# Design review: a minibinder against a Veillonella Asp23/Gls24 protein

The target is an Asp23/Gls24 family envelope stress response protein from unclassified Veillonella.

Target sequence: MSDHLEIEITDAVILDVTARVLSSFDEIHSMSKRFFDGVVDGISQKLGQKSWPGMNVKHKRDTFGDAFIEINLYLRLYCGAHPLEVARQIQQQVRQDLRNMLDLYRVRVDVHIDGLERREPNHESS

Starting minibinder: NEPDVDQNNPDLFQIRFYGPYVDEDGEIRLRPVRVVFDLDEGLVYVYYYDYDTGEWYEDIYPEPQ

Predicted complex (target, then binder):
């Protein structure tokens, strides 16, 4: 089996597990489309016809040449949330679920919160 | 100008957000904040951008248990 195909399948699963973790956090208003650095393709990952808004996975090597996964999350939170505590909880839960479900241990999670939103009385979800 | 903490290091975890502050006129404004958890050292680095000076400032805390 080629390494390229295996990497594509793994990334999709990593992003799906991560997205499920994010859905459990009521503090999250939305995934960011492109605000903080203005980089469109660097923020949201696409694989085939599937897209993960505000999420990407990068395969990196440390200074010793050992592979690890970097996950970048770009979020907007509701006002009243504590950004640091929420982001740290997200980091910890994502790492725990990827370890438990996918046997992935070398995972770095970076969280980018580019805005706060007020809760609206009439809110349409998409 | 921004602190260079973005390295190929799996043990550094970043959180970036805009944090509120009160300016000289008493108005609430937002400024960039970057937090870096260093798992090897057991430390948390907090960087704040100051629009008046155009510089980043650093505070260092022990990582909570």
């Amino acid at each position: 089996m080629s390494d390229h195909l295996e990497i594509e399948i793994t990334d999709a699963v990593i992003l799906d597990v991560t997205a499920r973790v994010l859905s459990s956090f009521d503090e999250i208003h939305s995934m960011s489309k492109r605000f903080f650095d203005g980089v469109v393709d660097g923020i949201s990952q696409k694989l085939g016809q599937k897209s993960w808004p505000g999420m990407n996975v990068k395969h990196k090597r440390d200074t010793f040449g050992d592979a690890f996964i970097e996950i970048n999350l770009y979020l907007r939170l509701y006002c009243g949330a504590h950004p640091l505590e929420v982001a740290r909880q997200i980091q910890q839960q994502v790492r725990q679920d990827l370890r438990n479900m996918l046997d992935l241990y070398r995972v770095r999670v970076d969280v980018h919160i580019d805005g706060l939103e007020r809760r609206e009385p009439n809110h349409e979800s998409s | 100008n921004e602190p260079d903490v973005d390295q190929n290091n799996p043990d550094l975890f970043q959180i970036r957000f805009y944090g509120p502050y009160v300016d000289e006129d008493g108005e609430i404004r937002l400024r960039p904040v970057r937090v870096v958890f260093d798992l090897d050292e057991g430390l948390v680095y907090v960087y704040y951008y100051d629009y008046d000076t155009g510089e980043w400032y650093e505070d260092i805390y022990p990582e909570p248990q």

All structures and outcomes here are computed rather than measured, and real binding may differ.

## Step 1: F13→Y, Q14→M, F37→Y

Together, F13→Y, Q14→M and F37→Y render the binder less potent in predicted binding. Y13 gains a hydrogen bond to target R95 but gives up packing against R108 and V109. M14 loses the side-chain hydrogen bond to target D110, and Y37 leaves target L84. These losses may outweigh the new bond. The starting design remains the current lead.

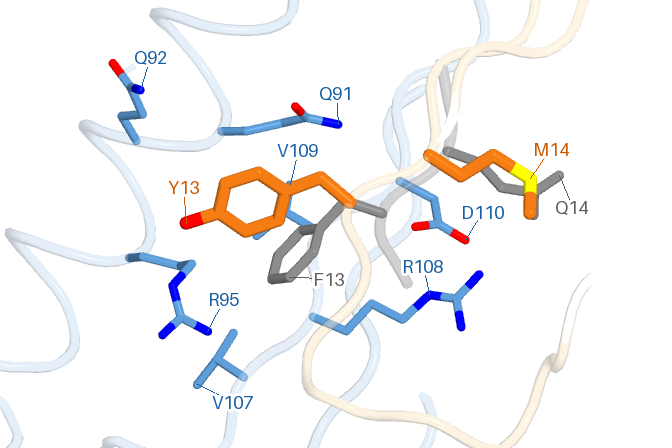
F13→Y and Q14→M near target R95, R108 and D110, with old side chains gray, new ones orange and target residues blue. The close-ups each come from a single predicted structure, whose polar contacts are dashed; only those that persist from model to model count as bonds in the text.

## Step 2: Q14→R, R16→Y

With Q14→R and R16→Y, predicted binding is diminished. R14 brings a positive charge close to target R108, a plausible source of repulsion, and loses hydrogen bonding to target D110. Y16 still rests against target H112 but no longer hydrogen-bonds to it. Neither edit is kept.

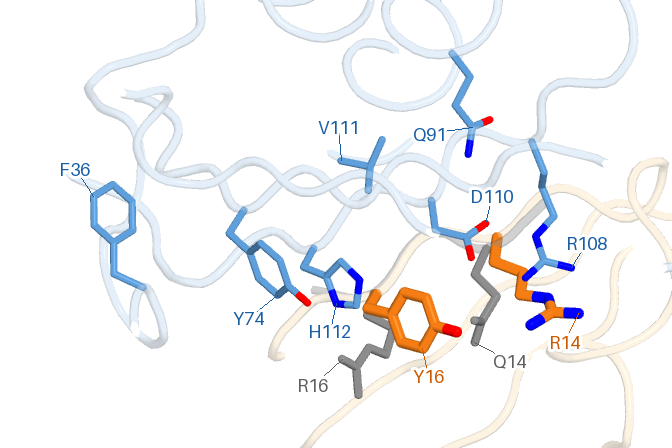
Q14→R and R16→Y near target R108, D110 and H112.

## Step 3: Q7→E, Q14→I, L39→E

Combining Q7→E, Q14→I and L39→E seems to enhance predicted affinity. Where the binder's loop residue L39 only grazes target R88, E39 forms salt bridges with the target's helical R88 and R95. I14, a branched residue suited to strands, adds packing against target R108, and E7 adds a backbone hydrogen bond with target K60. Charge pairing is a likely contributor, though no edit is isolated. All three enter the current lead.

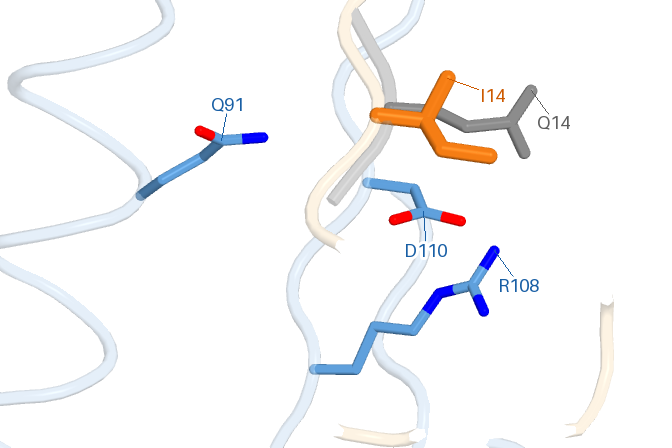
Q14→I beside target Q91, R108 and D110.

## Step 4: E7→Y, N8→V

The E7→Y, N8→V variant, set against the current lead, is a weaker predicted binder. Y7 loses the backbone hydrogen bonds with target K60 and R108, probably loosening this binder loop. Position 8 makes little contact before or after. Both edits are dropped.

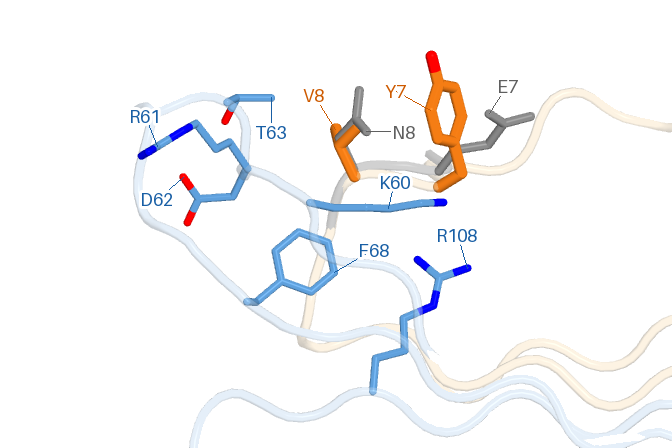
E7→Y and N8→V near target K60, F68 and R108.

## Step 5: I14→F, E63→W

The pair I14→F and E63→W seems to hurt predicted binding badly. W63 lies against target R88 but cannot replace the glutamate's salt bridge. F14 trades packing on target R108 for H112 and loses its backbone hydrogen bond with target Q91. Either could be costly, and the current lead stands.

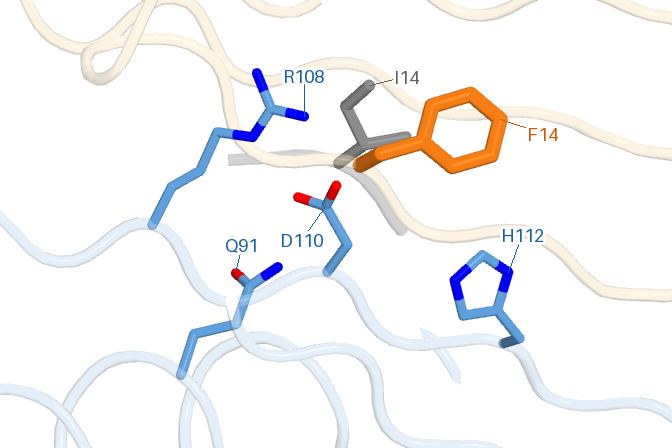
I14→F among target Q91, R108, D110 and H112.

## Step 6: N9→D, P10→D, R16→L

N9→D, P10→D and R16→L render the binder far less potent in predicted binding. The variant cannot be placed reliably, so its contacts are unknown. In the current lead, which is retained, P10 sits against target D62 and F68, and R16 hydrogen-bonds to target H112. Aspartates near the acidic D62 may be repelled, and a leucine side chain cannot hydrogen-bond.

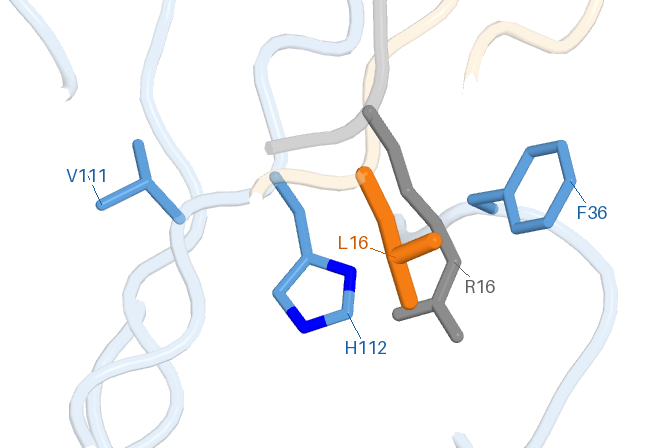
R16→L with target F36, V111 and H112.

## Step 7: E7→Q, I14→M, F17→I

In the mutant carrying E7→Q, I14→M and F17→I, modelled binding is diminished. Target R108 loses its backbone hydrogen bond with binder position 7 and its packing with position 14, while binder R16 leaves target H112. I17 keeps target P83 and I113 and adds L84, so the cost may lie elsewhere. None is carried forward.

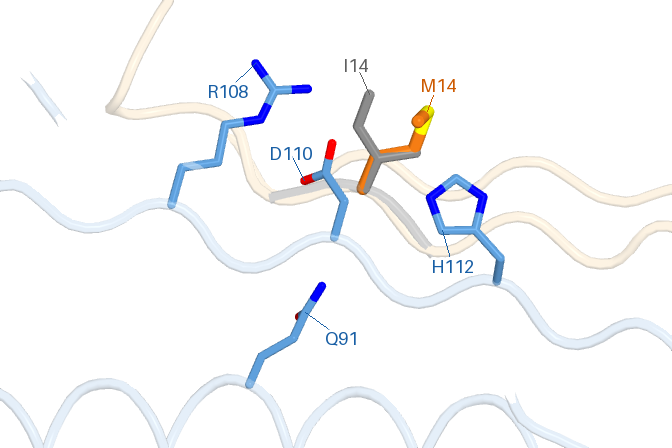
I14→M near target R108, D110 and H112.

## Step 8: F37→Y, E39→H

F37→Y with E39→H seems to diminish predicted affinity sharply. H39 finds no lasting partner, forfeiting the salt bridges to target R88 and R95, and Y37 keeps target R88 but loses L84. This supports a role for negative charge at binder position 39, without separating the edits. Both are discarded.

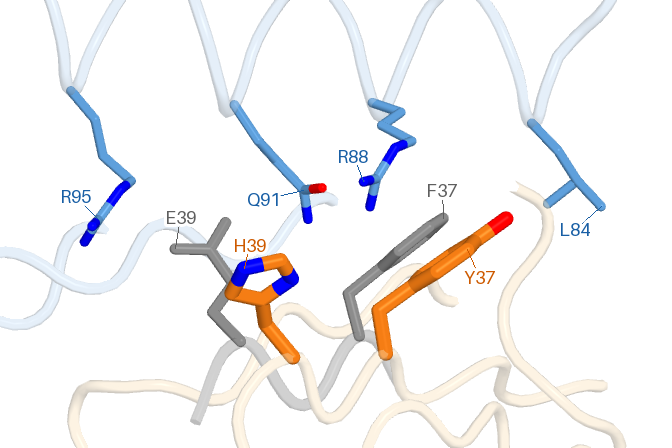
F37→Y and E39→H near target L84, R88 and R95.

## Step 9: F13→V, I15→Q

Compared with the current lead, the F13→V, I15→Q variant is expected to bind far more weakly. No dependable binding geometry emerges. Valine may be too small to cover F13's patch around target Q91 and R95, while glutamine puts a polar group where I15 nestles against target A87, R88 and Q91. The current lead is unchanged.

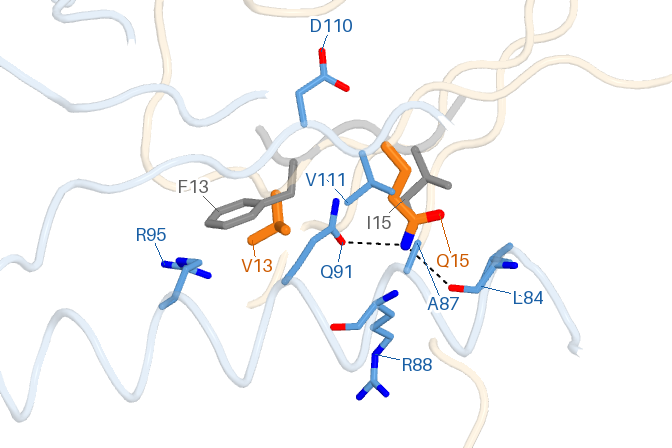
I15→Q and F13→V with target A87, R88, Q91 and R95.

## Step 10: F13→Y, R16→M

F13→Y and R16→M together seem to hurt modelled binding severely. Y13 hydrogen-bonds to target R95 and the V107 backbone but stops packing against Q91 and V109. M16 touches target H112 without arginine's hydrogen bond. These mixed changes do not readily explain so large a drop. Neither edit is adopted.

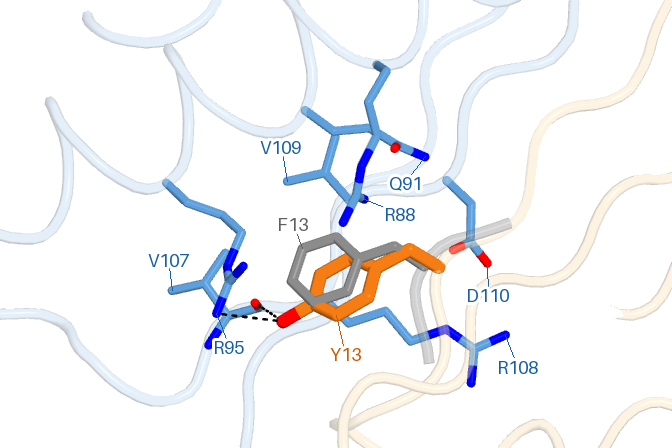
F13→Y among target Q91, R95, V107 and V109.

## Step 11: F13→Q, R16→Y

F13→Q and R16→Y render the binder more potent in predicted binding. Q13 packs less widely than phenylalanine but hydrogen-bonds to the backbone of target V109. Y16 lies against target D110 as well as H112 and preserves the strand pairing. These gains apparently offset lost contacts, including those with target P83 and L84. Both edits join the current lead, hinting that the trouble in step 2 is R14 or its combination with Y16.

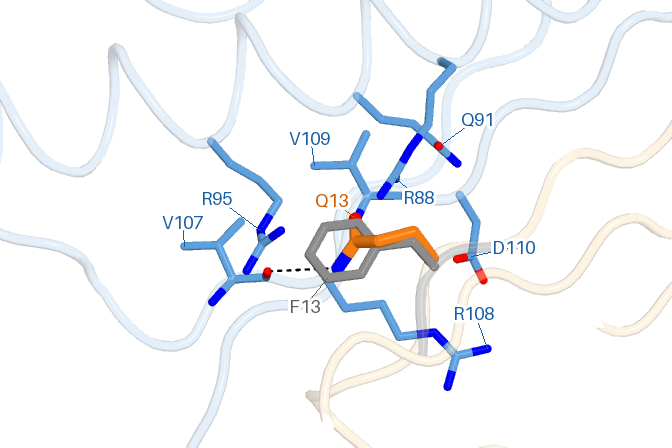
F13→Q near target R95, R108 and V109.

## Step 12: Q13→N, F37→Y

With Q13→N and F37→Y, predicted binding is enhanced. The shorter N13 keeps the hydrogen bond to target V109 and packs against Q91 instead of R95 and R108. Binder L12 regains its backbone hydrogen bond with target R108, and binder F17 regains target P83. Y37 contacts target R88 just as F37 does, so its role is unclear, especially given steps 1 and 8. Both edits pass into the current lead.

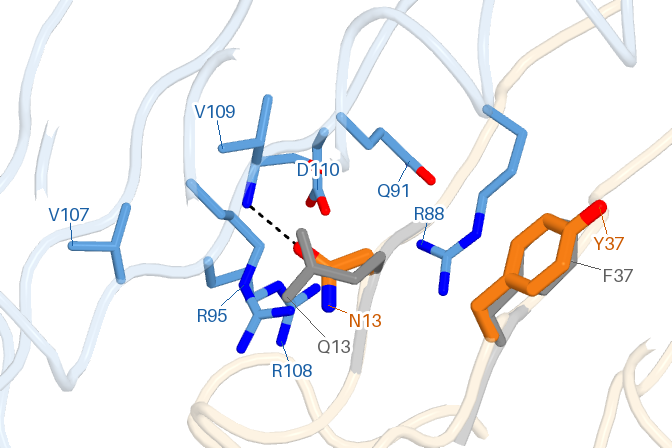
Q13→N and F37→Y near target R88, Q91 and V109.

## Step 13: Y16→M, F17→V

Y16→M with F17→V seems to diminish computed affinity. M16 loses packing against target D110, and V17 reaches only target I113, leaving P83 and L84. Valine is probably too small for this hydrophobic patch. The current lead keeps both aromatic residues.

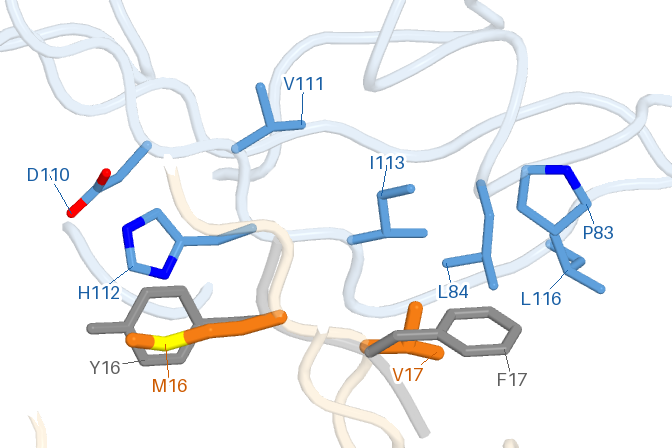
Y16→M and F17→V near target P83, L84, H112 and I113.

## Step 14: I14→T, Y37→R, E63→L

The I14→T, Y37→R, E63→L variant is a far weaker predicted binder than the current lead. Its placement is uncertain, leaving only the old contacts as a guide. L63 removes a salt-bridge partner of target R88, R37 could repel that same arginine, and T14 offers less packing surface. The edits are set aside.

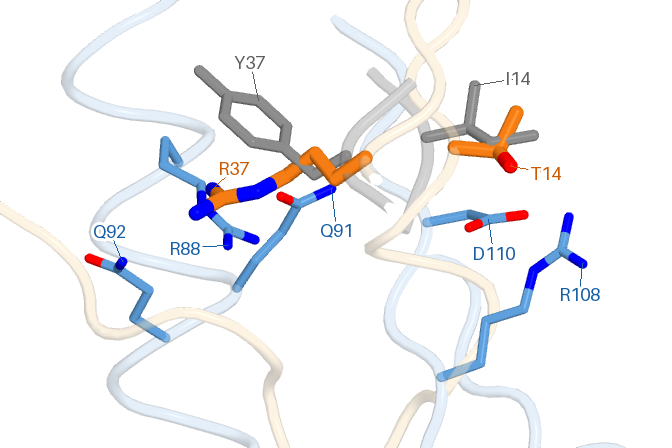
I14→T and Y37→R, laid onto the earlier design's pose, near target R88, R108 and D110.

## Step 15: L12→F, F17→R

The pair L12→F and F17→R seems to hurt predicted binding greatly, and yields no trustworthy complex. Arginine would bring charge into the nonpolar patch of target P83, L84 and I113. Binder L12 contributes a backbone hydrogen bond with target R108, so its replacement is harder to judge. Neither edit is kept.

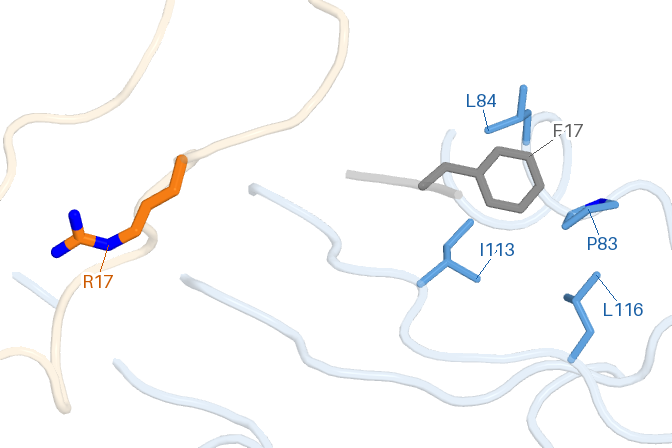
F17→R, laid onto the earlier design's pose, with target P83, L84 and I113.

## Step 16: L12→E, I14→K, Y37→F

L12→E, I14→K and Y37→F render the binder far less potent in predicted binding. K14 forms a salt bridge with target D110 but sits near the positive R108. Binder positions 6 and 12 lose their backbone hydrogen bonds with that arginine, while F37 still meets target R88. Disruption around R108 plausibly outweighs the new bridge, and the current lead stands.

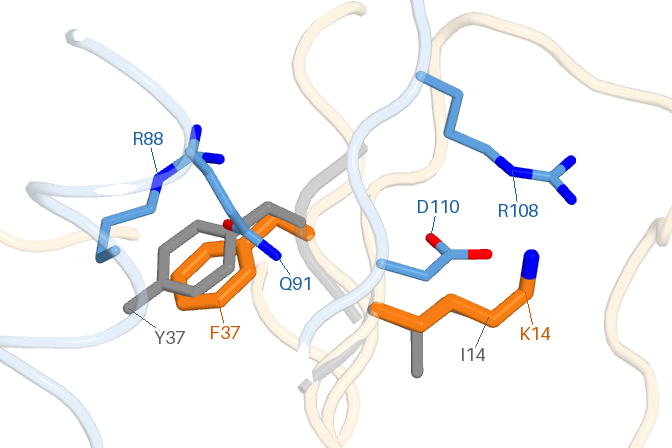
I14→K and Y37→F near target R88, R108 and D110.

## The resulting design

The best design comes from step 12 and is predicted to bind far better than the start, with a confidently modelled interface. It carries Q7→E, F13→N, Q14→I, R16→Y, F37→Y and L39→E.

Final sequence: NEPDVDENNPDLNIIYFYGPYVDEDGEIRLRPVRVVYDEDEGLVYVYYYDYDTGEWYEDIYPEPQ

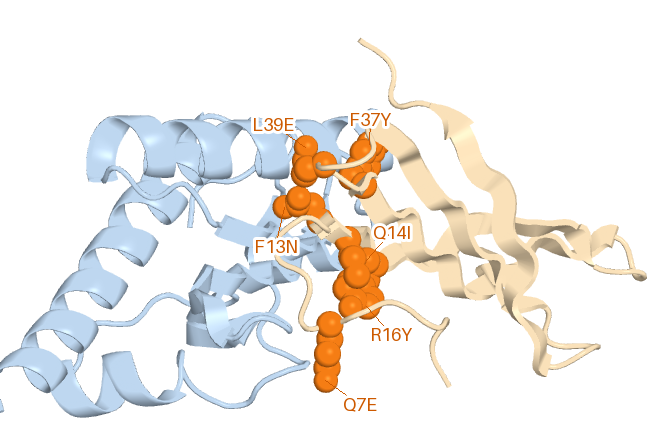
The final complex, with the target pale blue, the binder pale orange and side chains that differ from the start as orange spheres.

## What this target wants

The predictions favor a binder strand whose positions 14 and 16 pair with the backbone of target V111 and I113. Along it, they favor an amide at 13 to reach the target's V109 backbone, isoleucine at 14 and 15, tyrosine at 16 against target D110 and H112, and a large hydrophobic residue at 17 over target P83, L84 and I113.

Beyond the strand, they favor glutamate at binder position 39 facing target R88 and R95, with another at 63 and an aromatic ring at 37 beside R88. The binder loop at positions 6 to 10 is best left holding target K60 and R108 through backbone hydrogen bonds, with P10 against target D62 and F68.

They disfavor positive charge at binder positions 14, 17 and 37, a polar residue at 15, aspartates at 9 and 10, and loss of the acids facing target R88. Because every step combines edits, each preference is an inference that may depend on its neighbors.